A tryptophan on one of the target's helices was the landmark of this binding site, with both helices of a 73-residue minibinder arranged against it. The target was 2-oxo-4-hydroxy-4-carboxy-5-ureidoimidazoline decarboxylase from Oomycota. All structures and binding outcomes described here were computed, not measured.

Target sequence: MNAPTVEPLNHLPADELAKKLLYCCGSQAWVQRMLTARPYLSMDDLIAKAAAADAQLSHADWKEAFAAHPEIGTKSKAISKWEAQEQRGASTAAETTLDQLAAGNQDYKARFGYIYIVCATGKSADEMLQILQRRLTHSAADELPVAAHEQSKITIIRLRKLVDEYVAS

Starting binder: GLSLEELEEKVMILIEMLEGFKKFMKNLAKEGIIPPETADEKIKAFREFLDKFVDALIEEYINSYNVGPPPHQ

In silico complex, binder last:
């Protein structure tokens, strides 16, 4: 029998595994459910247990998970100073995208009470901005499940990376 | 990924480089070594050159926002 790729996680001290799981999803409730779900039998079993844990999270648990991410919507003071230079030409496309993301993230946070969460894998900065603009049209009730789904995609990507770090030579 | 703190630090380095270049070019103009309009042209060209580096830093910062594993990007 081949050793399961997830087996190293089964042998970690609970406090050490909790720290690693917290990087995957920032909800303590999710982390605790994952700890209780050991032993993990395979990558597929690990992912299934992660999804089962997701299904048990409250709105507060999801918002806790979202809060663990950095806020890119904070406008850099150095970039503002760079943009304010006299005799400069038009803003670059990158500067414009950052300005629009910063403004949109503030509007999103004001409307929904948590930061904009998007799984960036396979998306350009412009695509991330377009998604933000569309999601700003959602009701609060419609948006929370969308944000939770994005968090779940990030969680799975990070879980795969965590396992790969133990298997890779 | 590029954190906000790393972005601030790196952009401030570029701002300092531009300010130093401005002082140098303006001094050459004051000393009569180059015309003032030539100093202005050189400052503008250097700013435009540095814009490429600032853009790359912004893109790296934006791409680190809620990002999955680095190998995808």
């Amino acid at each position: 029998m081949n050793a399961p790729t997830v087996e190293p996680l089964n042998h970690l001290p609970a406090d050490e595994l909790a720290k690693k799981l917290l990087y995957c999803c920032g909800s303590q409730a999710w982390v605790q459910r994952m700890l209780t779900a050991r032993p993990y039998l395979s990558m597929d079993d690990l992912i299934a247990k992660a999804a089962a844990a997701d299904a048990q999270l409250s709105h507060a648990d999801w918002k806790e998970a979202f809060a663990a991410h950095p806020e890119i919507g904070t406008k850099s003071k150095a970039i503002s100073k760079w943009e304010a230079q006299e005799q400069r030409g038009a803003s670059t496309a990158a500067e414009t995208t950052l300005d629009q993301l910063a403004a949109g993230n503030q509007d999103y946070k004001a409307r929904f009470g948590y930061i904009y969460i998007v799984c960036a894998t396979g998306k350009s900065a412009d695509e991330m901005l377009q998604i933000l603009q569309r999601r700003l049209t959602h009701s609060a009730a419609d948006e929370l499940p969308v944000a939770a789904h994005e968090q779940s995609k990030i969680t799975i990507i990070r879980l795969r990376k965590l396992v790969d770090e133990y298997v890779a030579s | 990924g590029l954190s906000l703190e790393e972005l601030e630090e790196k952009v401030m380095i570029l701002i300092e480089m531009l300010e130093g270049f401005k002082k140098f070019m303006k001094n050459l103009a004051k000393e009569g070594i180059i015309p003032p309009e030539t100093a202005d042209e050189k400052i503008k060209a250097f700013r435009e050159f540095l814009d490429k580096f600032v853009d790359a830093l912004i893109e790296e910062y934006i791409n680190s926002y809620n990002v999955g594993p680095p190998p995808h990007q």

That tryptophan, Trp82, met Ile15 and Leu18 from the binder's first helix and Arg47, Leu50, Asp51 and Val54 from its second. The second helix ran on past the target's Leu98 and ended in a short tail. Each design added mutations to the incumbent, the best binder so far, beginning with the starting sequence.

The first design combined Leu50→Pro and Pro70→Leu. In the binder, Leu50 had rested on the target's Trp82, while Pro70, in the tail, had no steady partner. Our calculations indicated that the pair disfavored complex formation. The new proline still touched Trp82, and the leucine reached the target's Glu165. Proline cannot donate a backbone hydrogen bond, so it may have weakened the second helix.

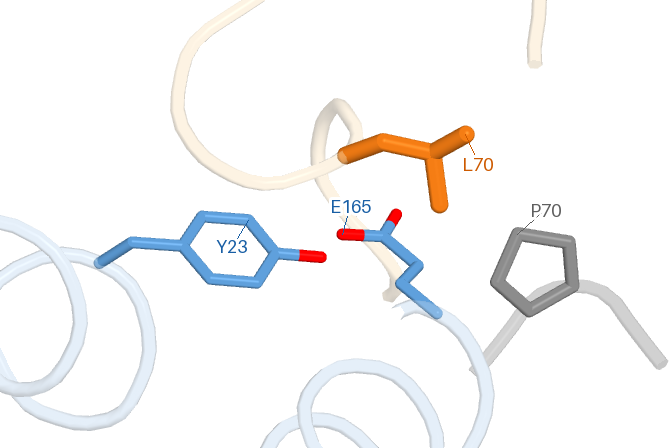
Pro70→Leu near target Tyr23 and Glu165, with the old binder laid onto the new pose; the old side chain is gray, the new one orange and target residues blue. Dashes in these pictures mark polar contacts in a single prediction; some don't hold up in repeat predictions, and the text doesn't count them.

Ile58→Val shortened a side chain lying against the target's Ile79, Ala94, Glu95 and Leu98, and Ser64→Asp altered one with no lasting contact. The change seemed to hurt predicted binding. Valine no longer reached Glu95, the aspartate found no partner, and binder Asp51 lost its salt bridge to target Arg88. The smaller residue probably filled this largely hydrophobic patch less well.

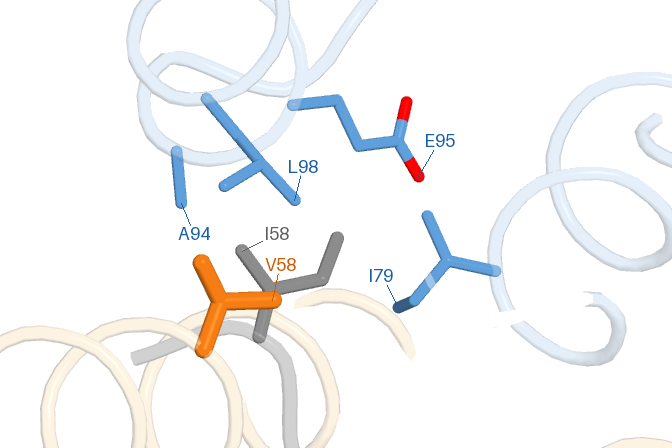
Ile58→Val beside target Ile79, Ala94, Glu95 and Leu98.

Leu7→Arg, Arg47→Ala and Leu50→Asp came together. Leu7 had touched the target's Ser76, and the other two its Trp82, with Arg47 also reaching Gln85 and Arg88. The variant's computed binding fell far short of the incumbent's. No reliable complex emerged, so new contacts could not be read. Placing a charge against the tryptophan while trimming a neighboring side chain was a plausible cause.

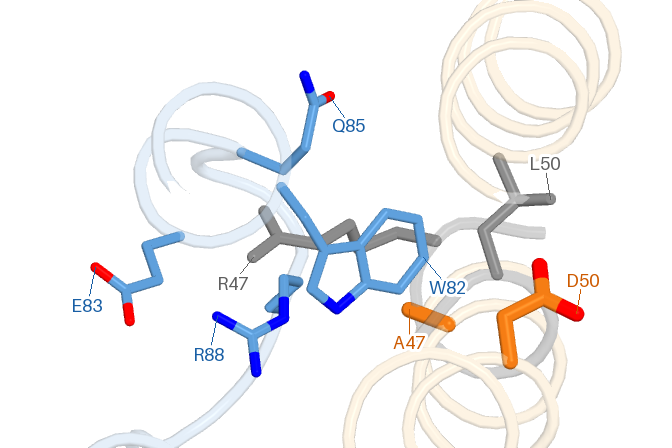
Arg47→Ala and Leu50→Asp around target Trp82, Gln85 and Arg88.

Leu4→Phe enlarged a contact with the target's Thr74 and Ser76, while Leu50→Ile and Val54→Asn changed residues resting on its Trp82. In predicted binding, the advantage went to the incumbent. The variant's placement was uncertain. Polar asparagine may have suited the ring poorly, and isoleucine favors helices less than leucine does, but no mutation could be singled out.

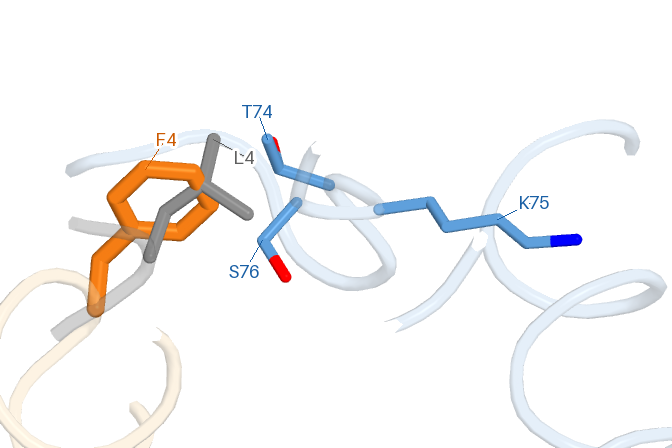
Leu4→Phe next to target Thr74, Lys75 and Ser76.

Another design carried Arg47→Gln and Leu50→Lys, both at the target's Trp82, with Glu59→Ala at a position that had grazed its Ala94. In silico, the set was expected to lower affinity. It gave no dependable binding geometry. As with the earlier aspartate, a charge at binder position 50 may have been costly to bury.

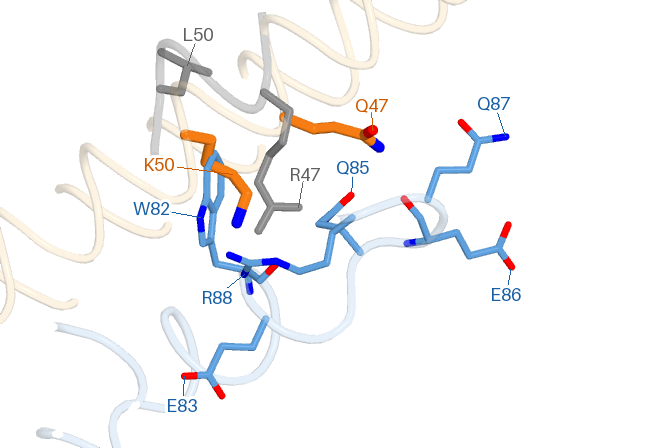
Arg47→Gln and Leu50→Lys near target Trp82, Gln85 and Arg88, with the variant laid onto the earlier design's pose.

Val67→Asn and Gly68→Gln lay where the second helix became the tail. Valine had only brushed the target's Ala120 and Arg158, and glycine had no regular contact. The mutations were predicted to leave the binder better able to bind. Asn67 hydrogen-bonded to target Lys161, and Gln68 settled against target Pro70. Further back, binder Glu59 bonded to the backbone of target Ala125, and binder Ile62 reached target Met128. Polar side chains probably helped secure this loosely engaged end. Both mutations were carried forward in the new incumbent.

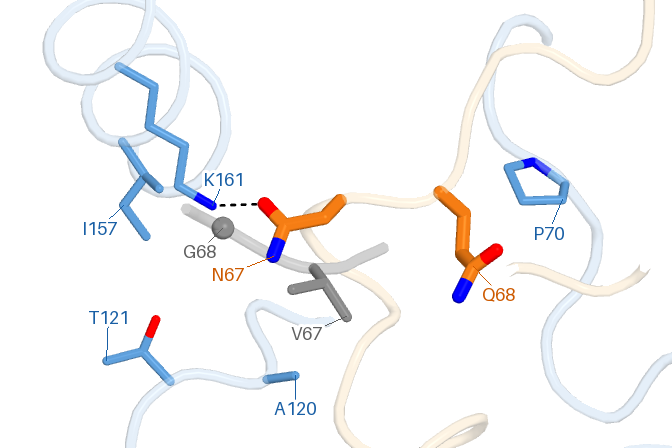
Val67→Asn and Gly68→Gln among target Pro70, Ala120 and Lys161.

Leu18→Phe and Arg47→Gln then altered neighbors of the target's Trp82, while Ile58→Leu reshaped the contact with its Ile79, Ala94, Glu95 and Leu98. Our calculations indicated that the combination was roughly neutral toward complex formation. Phenylalanine touched target Trp82 and Gln85, glutamine left Trp82 but hydrogen-bonded to Gln85, and leucine lost Leu98. Gains and losses may have cancelled, and the incumbent stayed.

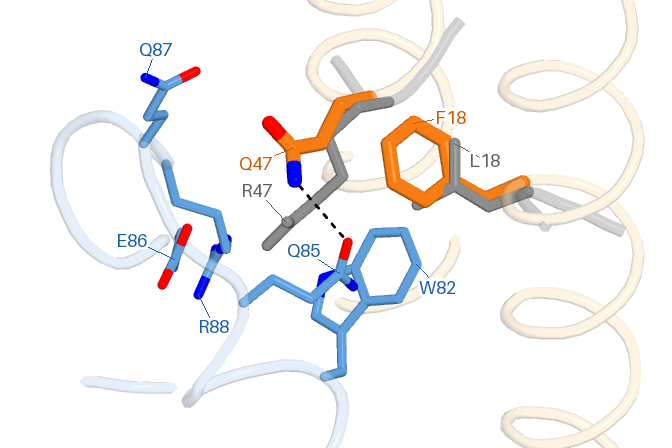
Arg47→Gln and Leu18→Phe beside target Trp82, Gln85 and Arg88.

Val54→Ile, Asn66→Met and Asn67→Gln followed. Val54 had touched target Trp82, Asn66 had hydrogen-bonded to target Ala120 and Arg158, and Asn67 to target Lys161. The change appeared to hurt modelled binding. Isoleucine stayed on Trp82, methionine lay against the target's His69, Ile117, Val118 and Ala120, and glutamine bonded to its Thr121. The new packing apparently did not repay the loss of the asparagines' bonds.

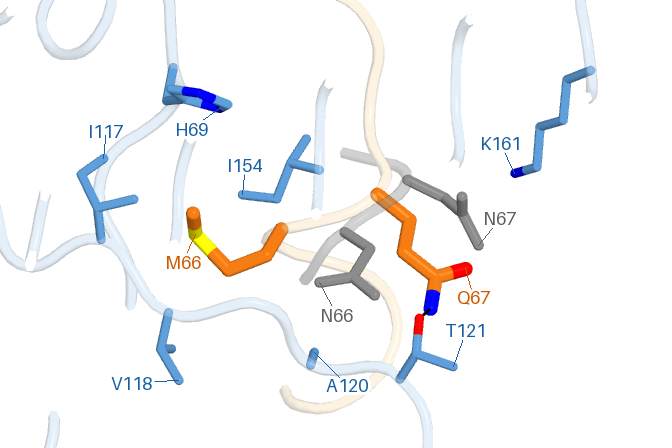
Asn66→Met and Asn67→Gln among target His69, Val118, Ala120, Thr121 and Lys161.

Thr38→Glu, at a position without steady contact, accompanied Tyr65→Phe. The tyrosine had leaned on the target's Pro70 and Ile72 and hydrogen-bonded to that proline's backbone. The variant underperformed the incumbent in predicted binding. Phenylalanine kept the packing and added target Glu71, but the hydrogen bond vanished, suggesting that the tyrosine hydroxyl had been useful.

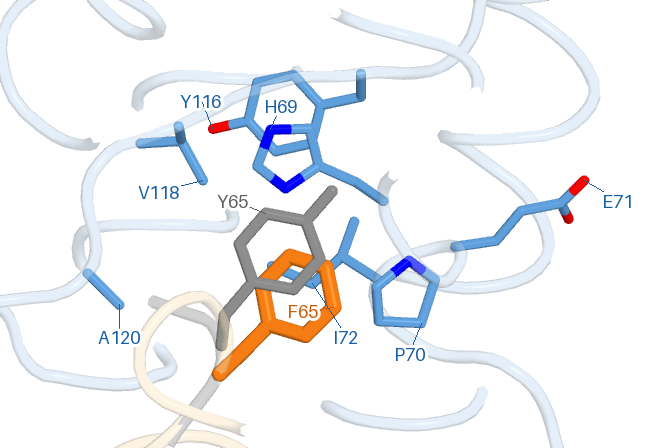
Tyr65→Phe against target Pro70, Glu71 and Ile72.

Ile62→Asn replaced a residue nestled among the target's Leu98, Leu101, Ala125 and Met128, and Tyr65→Asp replaced the ring on its Pro70 and Ile72. The computed binding comparison went to the incumbent by a wide margin. No trustworthy arrangement was found. Small polar side chains probably could not cover these nonpolar surfaces.

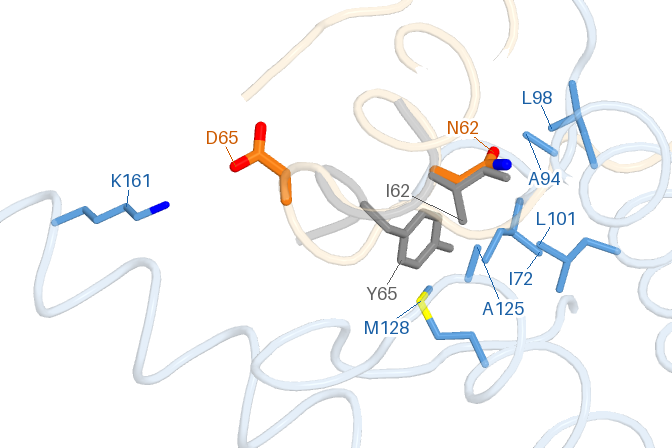
Tyr65→Asp and Ile62→Asn near target Ile72, Leu98, Leu101 and Met128, with the variant laid onto the earlier design's pose.

Val11→His, Ile43→Thr and Glu59→Asp spanned both helices. Val11 had sat on target Ala78 and Ile79, Ile43 on target Gln87, and Glu59 had bonded to target Ala125. In silico, the mutations were expected to lower affinity sharply. The binder could not be placed with confidence. Histidine may have been too large and polar for valine's niche, though the other mutations could have contributed.

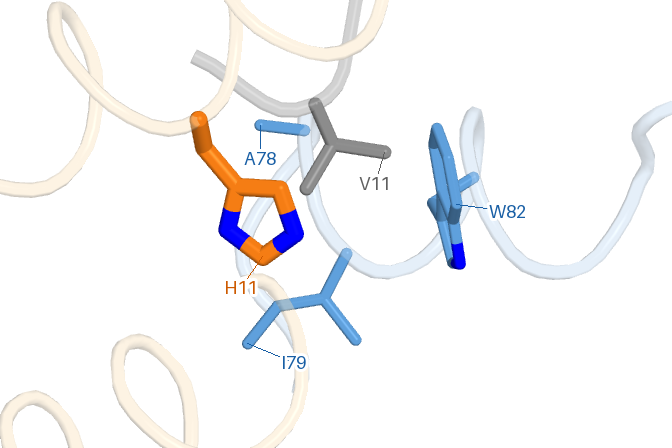
Val11→His facing target Ala78, Ile79 and Trp82.

Leu7→Phe, Ile15→Glu and Tyr65→Trp came next. Leu7 had touched target Ile79, Ile15 the target's Ala78, Lys81 and Trp82, and Tyr65 its Pro70 and Ile72. This binder was predicted to be much less able to bind. The new tryptophan preserved tyrosine's contacts, phenylalanine added target Ser76, and glutamate formed a salt bridge with Lys81. However, binder positions 8, 12 and 15 all stopped packing against Ala78, so the charge may have unseated the first helix despite finding a partner.

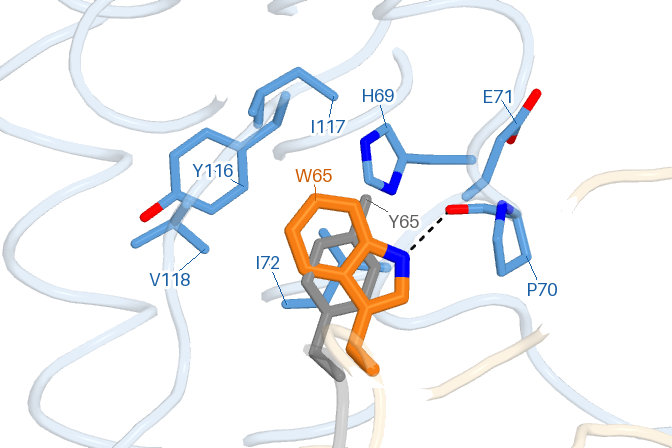
Tyr65→Trp beside target Pro70, Ile72 and Tyr116.

Ile43→Tyr and Asn63→Tyr put rings where isoleucine had touched target Gln87 and asparagine had bonded to the backbone of target Ala125. Our calculations indicated that they disfavored complex formation. Tyr43 kept the Gln87 contact, but Tyr63 merely skimmed the target's Ala120 and Lys123. Binder Glu59 also lost its bond to Ala125, and loosening there was a likely cost.

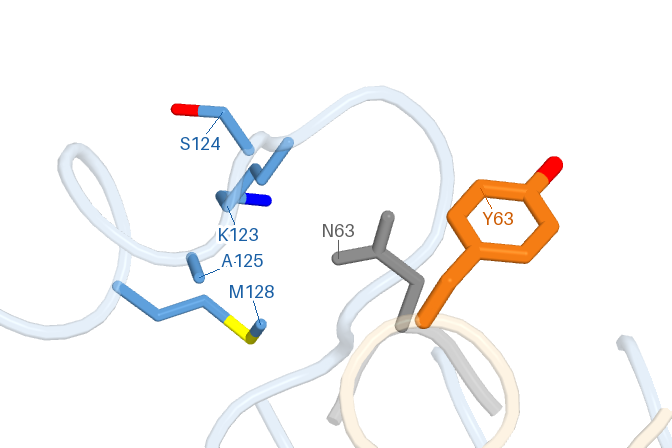
Asn63→Tyr near target Lys123, Ser124, Ala125 and Met128.

Ile58→Ala revisited the residue on the target's Ile79, Ala94, Glu95 and Leu98, and Glu59→Ile replaced its neighbor, bonded to target Ala125. The change seemed to hurt predicted binding badly. Alanine scarcely reached the patch, and the new isoleucine touched Ala94 instead of Ala125. Together with the valine and leucine designs, this suggested that position 58 needed bulk, although it was never mutated alone.

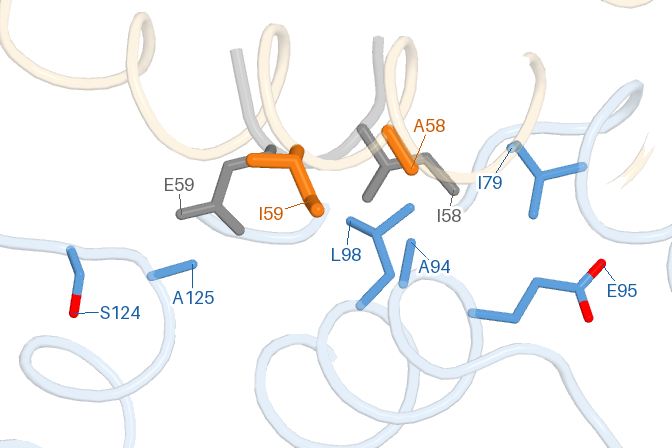
Ile58→Ala and Glu59→Ile among target Ile79, Ala94, Leu98 and Ala125.

Leu50→Met, Asp55→Glu and Pro70→Glu were then combined. Leu50 had touched target Trp82, Asp55 had hydrogen-bonded to target Thr92 and Ala94, and the binder's Pro70 had rested on target Tyr23. The variant's modelled binding trailed the incumbent's. Methionine stayed on Trp82, but Glu55 lost the Thr92 bond and Glu70 hardly met Tyr23. Several small losses may have added up.

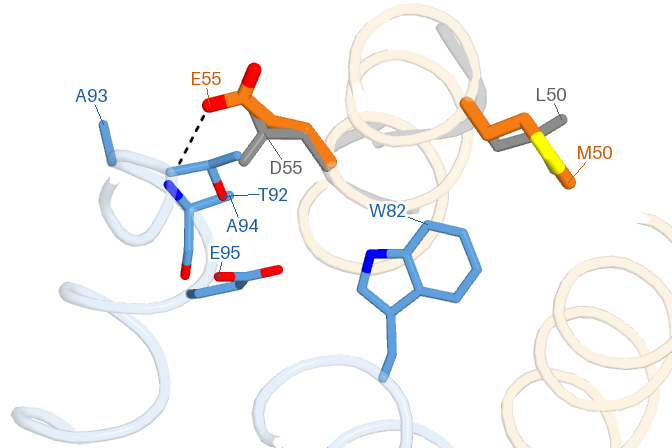
Asp55→Glu and Leu50→Met beside target Trp82, Thr92 and Ala94.

Glu8→Asn came with Glu19→Pro and Asn66→Gln. Glu8 had hydrogen-bonded to the target's Ser76 and the backbone of its Lys77 and Ala78. Glu19 had grazed target Gln85, and Asn66 had bonded to target Ala120 and Arg158. In predicted binding, the incumbent held a large advantage. The variant had no well-defined position on the target. Losing the charge at position 8, putting proline in a helix and lengthening residue 66 were all possible causes.

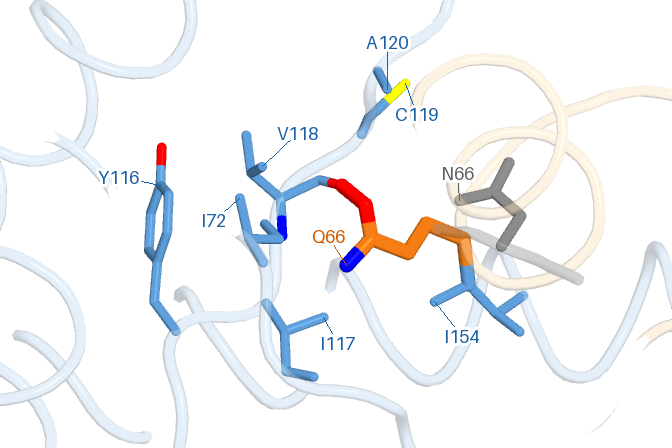
Asn66→Gln among target Cys119, Ala120 and Ile154.

Glu8→Ile, Asp51→Tyr and Asp55→Met replaced acids that had hydrogen-bonded to the target at Ser76, Trp82 and Thr92, respectively. In silico, affinity was expected to drop steeply. No credible complex was available to inspect. The more hydrophobic replacements probably left polar target groups without partners, and the larger ones may have crowded the interface.

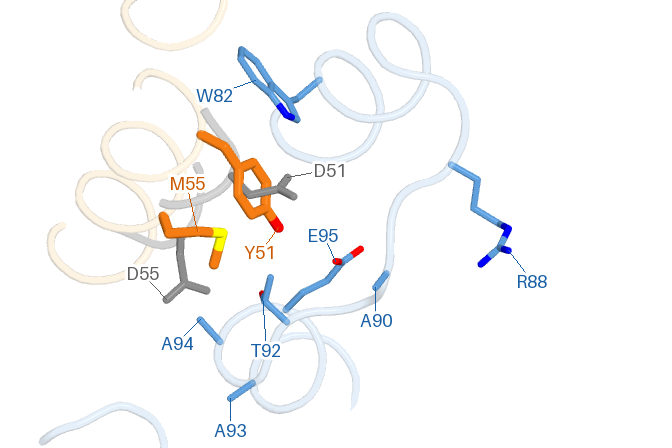
Asp51→Tyr and Asp55→Met near target Trp82, Arg88, Thr92 and Glu95.

Glu8→Asp, Arg47→Tyr and Asp55→Ser also changed hydrogen-bonding residues. Glu8 had held the target's Ser76 to Ala78, Asp55 its Thr92 and Ala94, and Arg47 the backbone of its Trp82, close to the like-charged target Arg88. The mutations were predicted to leave the binder far better able to bind. Tyr47 hydrogen-bonded to Trp82 and spread across the target's Trp82, Gln85, Gln87 and Arg88, while binder Lys44 gained a bond to the Gln87 backbone. Asp8 kept glutamate's hydrogen bonds, and Ser55 kept the one to Thr92. Broader packing and relief of charge repulsion offered a likely explanation, but the credit belonged to the set, and all three were carried forward.

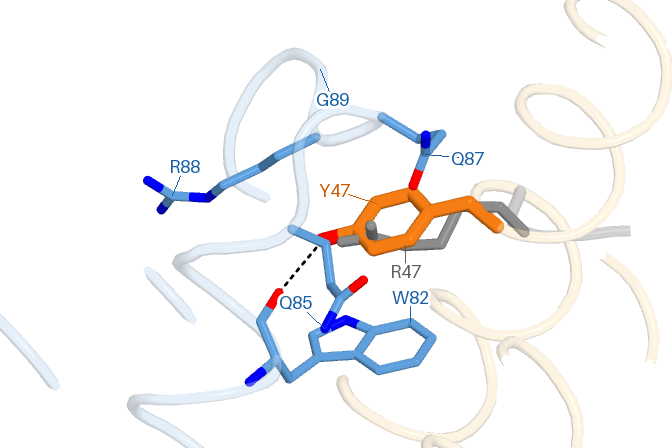
Arg47→Tyr against target Trp82, Gln85, Gln87 and Arg88.

That design was the best overall, with predicted binding far better than at the start. It carried Glu8→Asp, Arg47→Tyr, Asp55→Ser, Val67→Asn and Gly68→Gln.

Final binder: GLSLEELDEKVMILIEMLEGFKKFMKNLAKEGIIPPETADEKIKAFYEFLDKFVSALIEEYINSYNNQPPPHQ

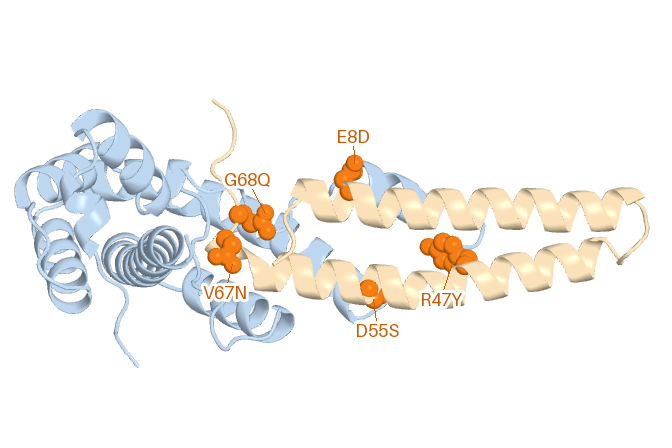
The whole final complex, with the target pale blue, the binder pale orange and side chains that differ from the start as orange spheres.

Because mutations always came in groups, the preferences at single positions remained inferences. Around the target's Trp82, the predictions favored a hydrophobic collar of binder Ile15, Leu18, Leu50 and Val54, edged by Asp51 and by a tyrosine at 47 that could both pack and hydrogen-bond. They favored a compact nonpolar residue at 11 against target Ala78 and Ile79, bulky aliphatic residues at 58 and 62 near target Leu98, and tyrosine at 65 against target Pro70 and Ile72.

Among the polar contacts, the predictions favored an acid at binder position 8 for target Ser76 and the adjoining backbone, a small hydrogen-bonding residue at 55 for target Thr92, and asparagines at 63, 66 and 67 for target Ala125, Ala120 and Lys161, followed by glutamine at 68. They argued against charged or polar residues on the hydrophobic contacts, proline within the helices, shrinking position 58, and bulky replacements for the short hydrogen-bonding side chains.